The target was the PTS system IIB component (Gat family) from Anaerolineae.

Target sequence: MKAISRKVIRVLGVCGAGTVTSTMLAMRVEEVLEEEGIRCRIDEIRPTQVHSTLDTAPVDLIITSSPIPDVEKITVPVINGHPLLSGFGEAETIEEIRKTALKIIADYEAKQK

Starting minibinder: QSAEELLKLFFRFFEMDDEPYVYEMYRKYNKKNGGKVSLDEYIYRFIYNMLYLYYRYLLYRRSGRGRRRRRRRRR

The predicted pose of the binder on its target:
């Protein structure tokens, strides 16, 4: 795979379902980012763990297939990833992920000057 | 047996606890798309798509790509 940047995007894949569904979400996000040549590290967490994770680790992007408590308090981009699982609205969701990730990389590259 | 009964069984089987969110996503999707998809049809297609992704998940687990992900996962 050819990467467009050395930046590794730190992603939280948030799912309230079991381990299988959680990994399926992460698998889909990984596919979307790899298609764009974007390096990523995806950590799978439950919705109740989001805020504590944000307090203790760097996170660039959140993709969730479940409601997150107090989501309005989150300052990192949050994208609804349910369409990646359901298939309904999938293309629009892929594009949103692509655009958001490219902006994160562009912002990172601008800071590296 | 209704689509909703099938969805409940699907959720129990796969340990999913966000059933109300599926209905919320249906309503959001259907509103954007002019009401062209009934709730039953949405549920059947959701289940089919999830089963397809489950098949891909099984292949993913067997591949070298799945190895790196499992090793990074927190317990």
């Amino acid at each position: 795979m050819k990467a467009i940047s050395r930046k590794v995007i730190r992603v939280l894949g948030v799912c309230g379902a079991g381990t299988v569904t959680s990994t399926m979400l992460a698998m889909r996000v990984e596919e979307v980012l790899e298609e764009e040549g974007i390096r990523c590290r995806i950590d799978e967490i439950r919705p109740t763990q989001v805020h504590s994770t944000l307090d203790t680790a760097p996170v660039d992007l959140i993709i969730t297939s479940s409601p997150i408590p107090d989501v309005e308090k989150i300052t990192v981009p949050v994208i609804n990833g349910h369409p990646l699982l359901s298939g309904f609205g999938e293309a629009e969701t892929i594009e949103e992920i692509r655009k958001t990730a490219l902006k994160i990389i562009a912002d990172y590259e601008a800071k590296q000057k | 047996q209704s689509a909703e009964e099938l969805l409940k069984l699907f959720f129990r089987f796969f340990e999913m606890d966000d059933e109300p969110y599926v209905y919320e996503m249906y309503r959001k999707y259907n509103k954007k798309n002019g009401g062209k998809v009934s709730l039953d049809e949405y549920i059947y297609r959701f289940i089919y798509n999830m089963l397809y992704l489950y098949y891909r998940y099984l292949l993913y687990r067997r591949s070298g790509r799945g190895r790196r992900r499992r090793r990074r996962r927190r317990r």

Every structure and every effect on binding described here came from computation, and none was measured.

The first variant changed the binder by E15→V, Y21→P and Y60→N. E15 had made a backbone hydrogen bond to target G18, Y21 had touched target S65, S66, P67, N80 and H82, and Y60 had met target T23, M27 and E30. With the starting design as the reference, these swaps lowered predicted affinity. V15 lost its contact, P21 kept only H82 and N60 merely grazed M27, so the cost was plausibly shared.

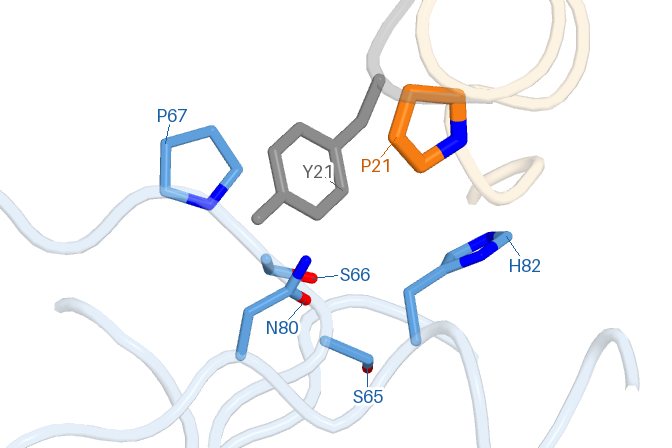
Y21→P near target S65, S66, P67, N80 and H82, with the old side chain gray, the new one orange and target residues blue. Each close-up shows one of several predicted models, with close polar atoms joined by dashes; some don't hold up in repeat predictions, and the text doesn't count them.

Y29→H and R74→F came next. Y29, in helix 2, had rested against target F88, while R74 had no steady partner. This mutant showed diminished binding in the model. H29 still met F88 and F74 stayed free, but binder Y21 and R69 lost hydrogen bonds. A smaller, more polar ring may have suited F88 less well.

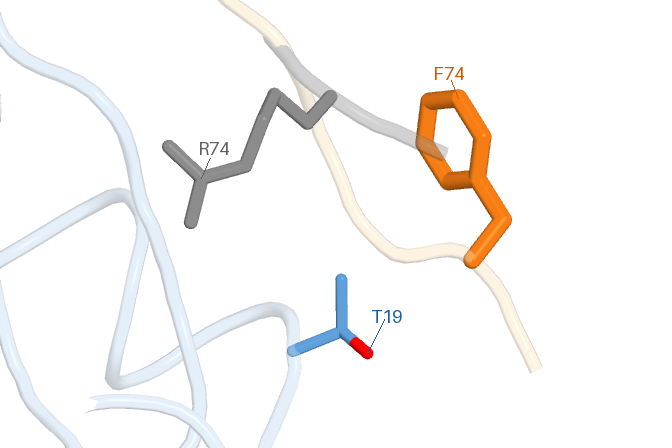
R74→F near target T19, with the old binder laid onto the new pose.

V22→F was paired with R73→K. V22 had brushed target H82, and R73, in helix 4, had formed a salt bridge with target E44. These swaps strengthened predicted binding, and the variant became the reference. F22 still only brushed H82, whereas K73 kept the bridge, lay against E44 and hydrogen-bonded to target T23. Lysine's added contacts were the likelier cause, though neither swap was tried alone.

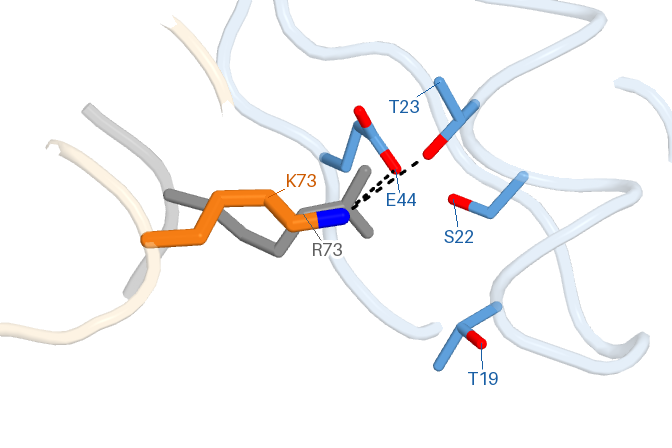
R73→K near target T19, S22, T23 and E44.

Another variant carried D18→T and Y42→V. Loop residue D18 had touched target P67, and Y42, in helix 3, had touched target F88. Incorporating both left computed affinity about the same, and the reference stood. T18 lost its contact, but V42 still reached F88, suggesting that a smaller hydrophobic group could serve there.

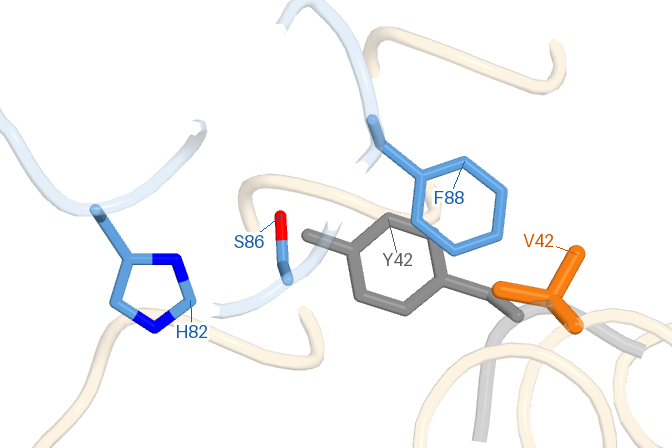
Y42→V near target H82, S86 and F88.

D18→N, N49→W and Y57→S followed. D18 had met target P67. In helix 3, N49 had hydrogen-bonded to the backbone of target L85, and Y57 had covered target V20, T23 and M24. Predicted binding deteriorated sharply. N18 came free, W49 kept the hydrogen bond and added G87, and S57 retained only M24. Losing the tyrosine's broad cover was a likely cause, although tryptophan's bulk may have contributed.

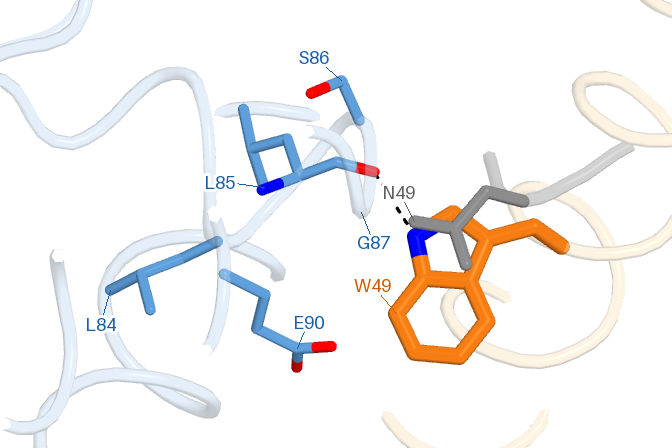
N49→W near target L84, L85, S86, G87 and E90.

R56→G was tried alone. This helix 3 arginine had lain against target M27 and formed a salt bridge with target E31, despite the like charge of target R28 nearby. Once glycine was in the sequence, modelled affinity was lower. G56 hardly reached M27, and binder Y60 and R65 lost their bonds to target E30 and E34. The bridge and packing had apparently outweighed any repulsion, and glycine may also have loosened the helix.

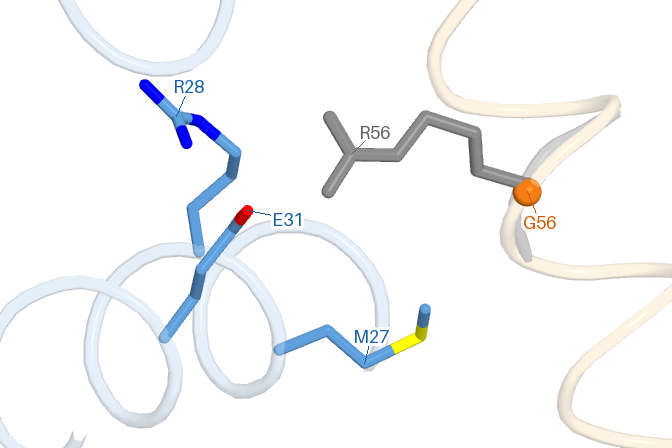
R56→G near target M27, R28 and E31.

L53→W altered a helix 3 residue that had nestled against target R28 and L85. Relative to the reference, it greatly lowered predicted affinity. W53 kept R28 but lost L85, and binder Y60 and R69 also shed contacts. The large ring probably did not fit the space that leucine had filled.

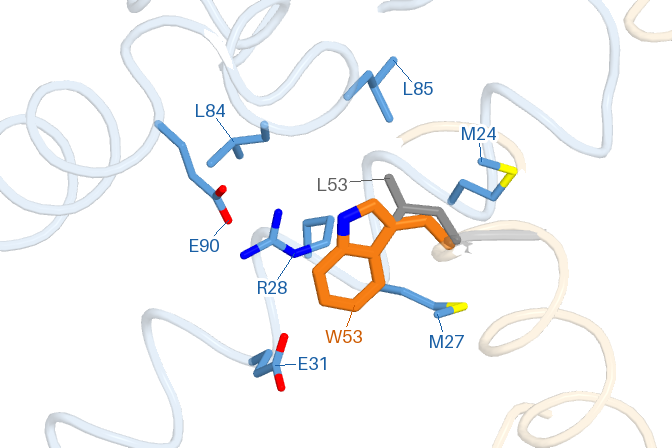
L53→W near target M24, M27, R28, E31, L84, L85 and E90.

R70→L replaced a helix 4 residue with no steady target contact. The mutant's computed binding was enhanced, making it the new reference. L70 lightly touched target T23, and binder R69 gained contact with target A26. Trading a charge in this arginine-rich stretch for a helix-friendly leucine may have helped the segment settle.

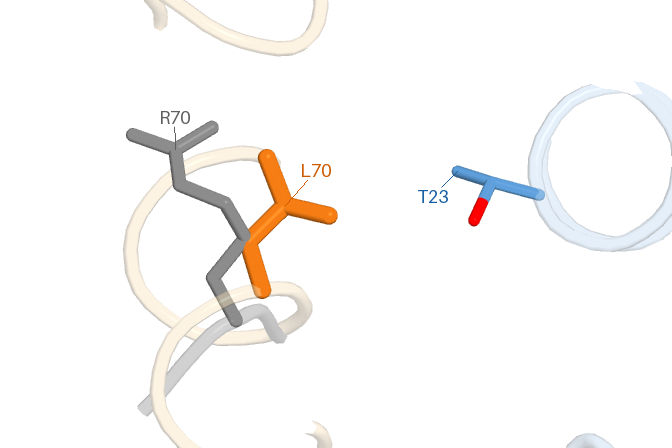
R70→L near target T23.

K32→A was combined with R69→N. K32 had no steady partner, but R69 had formed salt bridges with target E30 and E44, touched target A26 and hydrogen-bonded to the backbone of target I42. The pair weakened predicted binding severely. A32 remained free, N69 only skimmed E30, and binder R65 and R72 lost bonds too. Asparagine was probably too short to hold helix 4 against the target strand bearing E44.

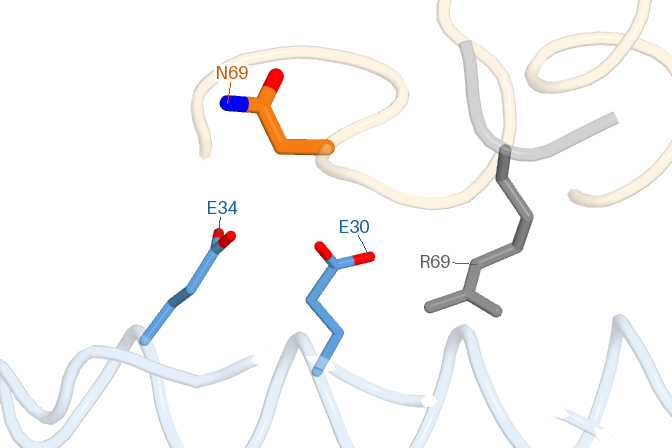
R69→N near target E30 and E34, with the old binder laid onto the new pose.

The next swaps were M25→Q and R45→G. M25, in helix 2, had leaned on target H82, and R45, in helix 3, on target F88. Incorporating them boosted modelled affinity, and both entered the reference. Q25 kept H82 and added a hydrogen bond to target N80, while G45 made only faint contact with S86 and F88. The new amide pairing offered a plausible explanation, but its effect was not isolated.

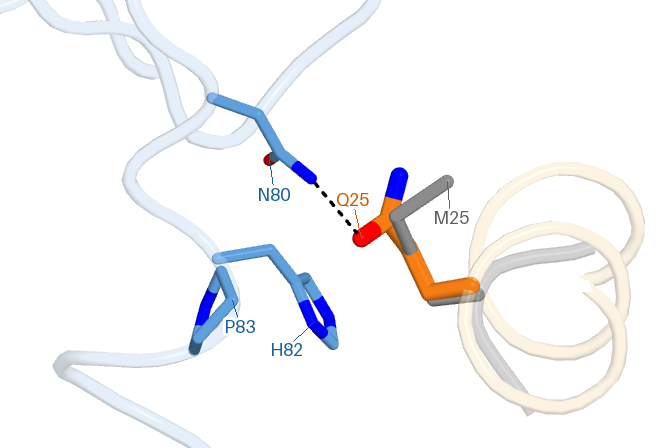
M25→Q near target N80, H82 and P83.

Y48→R came with R69→Y. Y48 had no steady contact, while R69 still engaged target A26, E30, I42 and E44. Predicted binding held steady, so the reference was kept. R48 found no partner, and Y69 lay against E44 and hydrogen-bonded to it, perhaps offsetting the lost salt bridges.

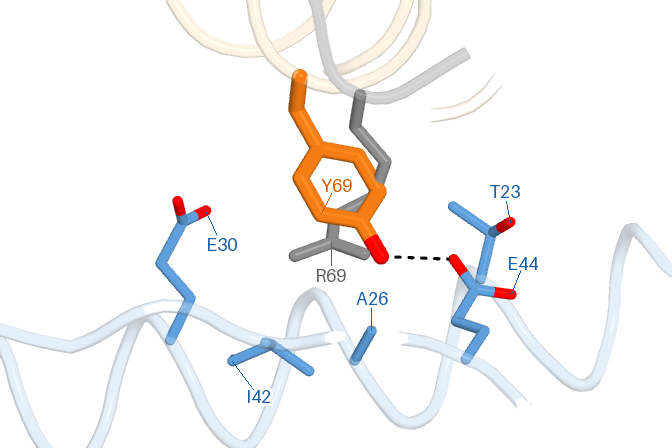
R69→Y near target T23, A26, E30, I42 and E44.

R69→Y was then paired with E41→D, at a binder position that had just grazed target F88. With both in place, expected affinity was essentially unchanged, and neither was adopted. D41 remained marginal and Y69 again held E44, so shortening this peripheral acid seemed to matter little.

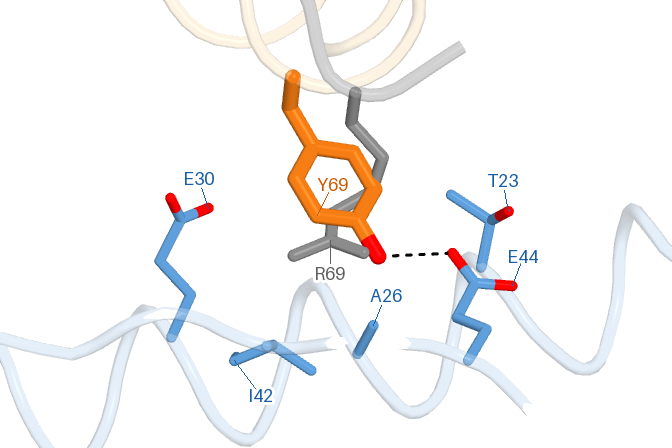
R69→Y beside target T23, A26, E30, I42 and E44.

R69→Y was also made alone, replacing the same well-connected arginine. It kept predicted affinity near that of the reference, which stayed in place. Y69 bonded to target E44, while binder Y60 lost touch with target T23. Position 69 therefore appeared to need reach and a hydrogen-bond donor more than a positive charge.

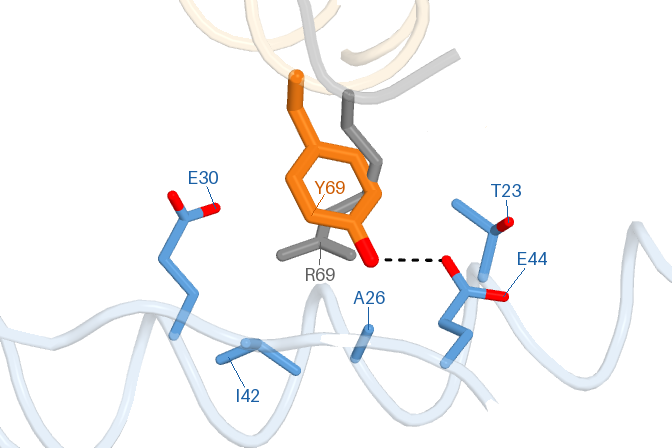
R69→Y with target T23, A26, E30, I42 and E44 drawn.

L53→I and Y57→H returned to helix 3, where L53 had touched target R28 and L85, and Y57 target V20, T23 and M24. This mutant's modelled binding was diminished. I53 kept its partners and added M24, while H57 exchanged V20 for M27. Like serine, histidine failed to cover V20, a possible reason for the loss, though branched isoleucine also suits helices less than leucine does.

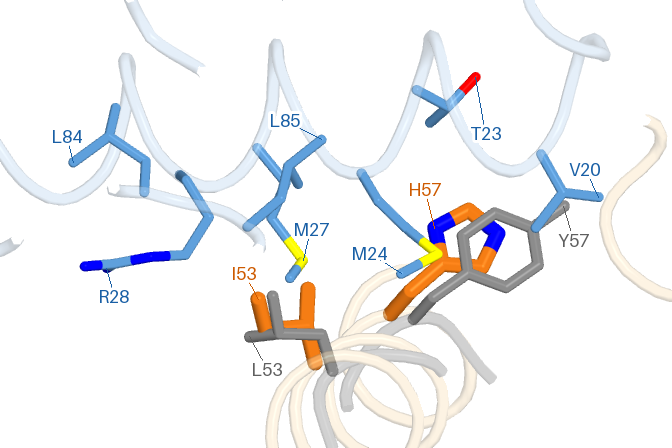
L53→I and Y57→H near target V20, T23, M24, M27, R28, L84 and L85.

Y29→D and Y54→K replaced two tyrosines, the first touching target F88 and G89 and the second target V20. The swaps weakened predicted binding by a wide margin. D29 still met F88 but lost G89, and K54 still met V20. Placing charges against these nonpolar groups was probably costly, since charged side chains must give up water to pack.

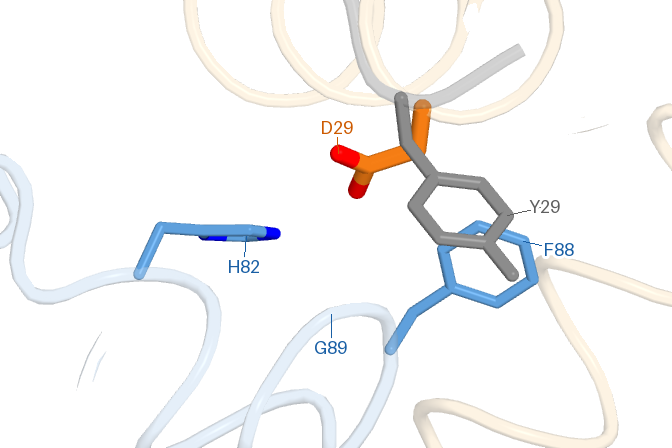
Y29→D near target H82, F88 and G89.

F10→V and I47→A were combined with R69→Y. F10, in helix 1, and I47, in helix 3, had no steady target contact, unlike R69 with its two salt bridges. Incorporating all three raised computed affinity, and the variant became the reference. Y69 held target E44 as before, while V10 and A47 stayed clear of the target. Because R69→Y alone had been neutral, the gain seemed to require one or both of the other swaps, but the contacts did not explain it.

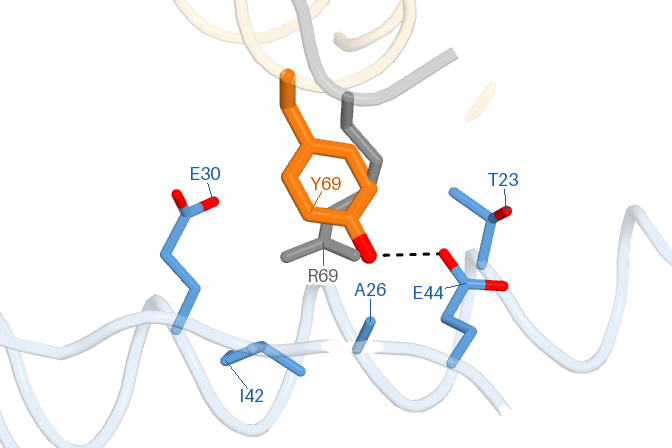
R69→Y alongside target T23, A26, E30, I42 and E44.

That variant was the best overall, with a confidently modelled interface and far better predicted binding than the start. It carried F10→V, V22→F, M25→Q, R45→G, I47→A, R69→Y, R70→L and R73→K.

Final minibinder: QSAEELLKLVFRFFEMDDEPYFYEQYRKYNKKNGGKVSLDEYIYGFAYNMLYLYYRYLLYRRSGRGRRYLRRKRR

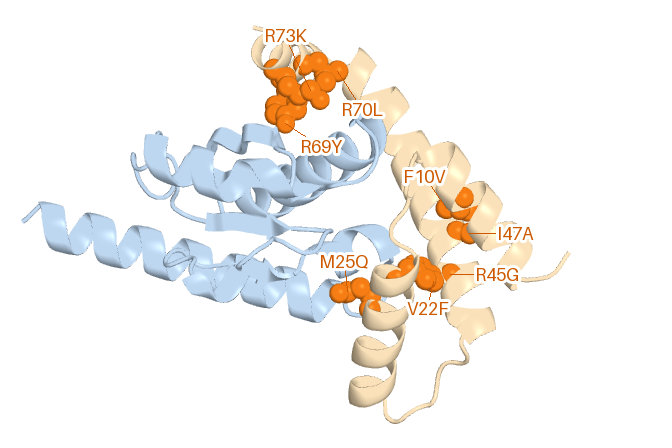
The final complex, with the target pale blue, the binder pale orange and side chains that differ from the start as orange spheres.

The predictions favored a binder whose helix 3 covered the target's largely nonpolar patch of V20, M24, M27 and L85, using leucine at position 53 and tyrosines at 54, 57 and 60. Binder M50 and N49 also met L85, though M50 was never varied. Target F88 was best served by tyrosine at binder position 29, with either tyrosine or valine at 42. Binder Y21 covered the target's S65 to P67 loop, and the backbone of binder residues 14 and 15 bonded to target G18.

Around this core, the models favored long polar side chains: Q25 for target N80, R56 for target E31, and K73 with either arginine or tyrosine at 69 for target E44. Leucine was preferred to arginine at 70. They argued against tryptophan at 53 and glycine at 56 and, less certainly because those swaps came in groups, against charges at 29 and 54 and smaller side chains at 21, 57 and 60, or one as short as asparagine at 69.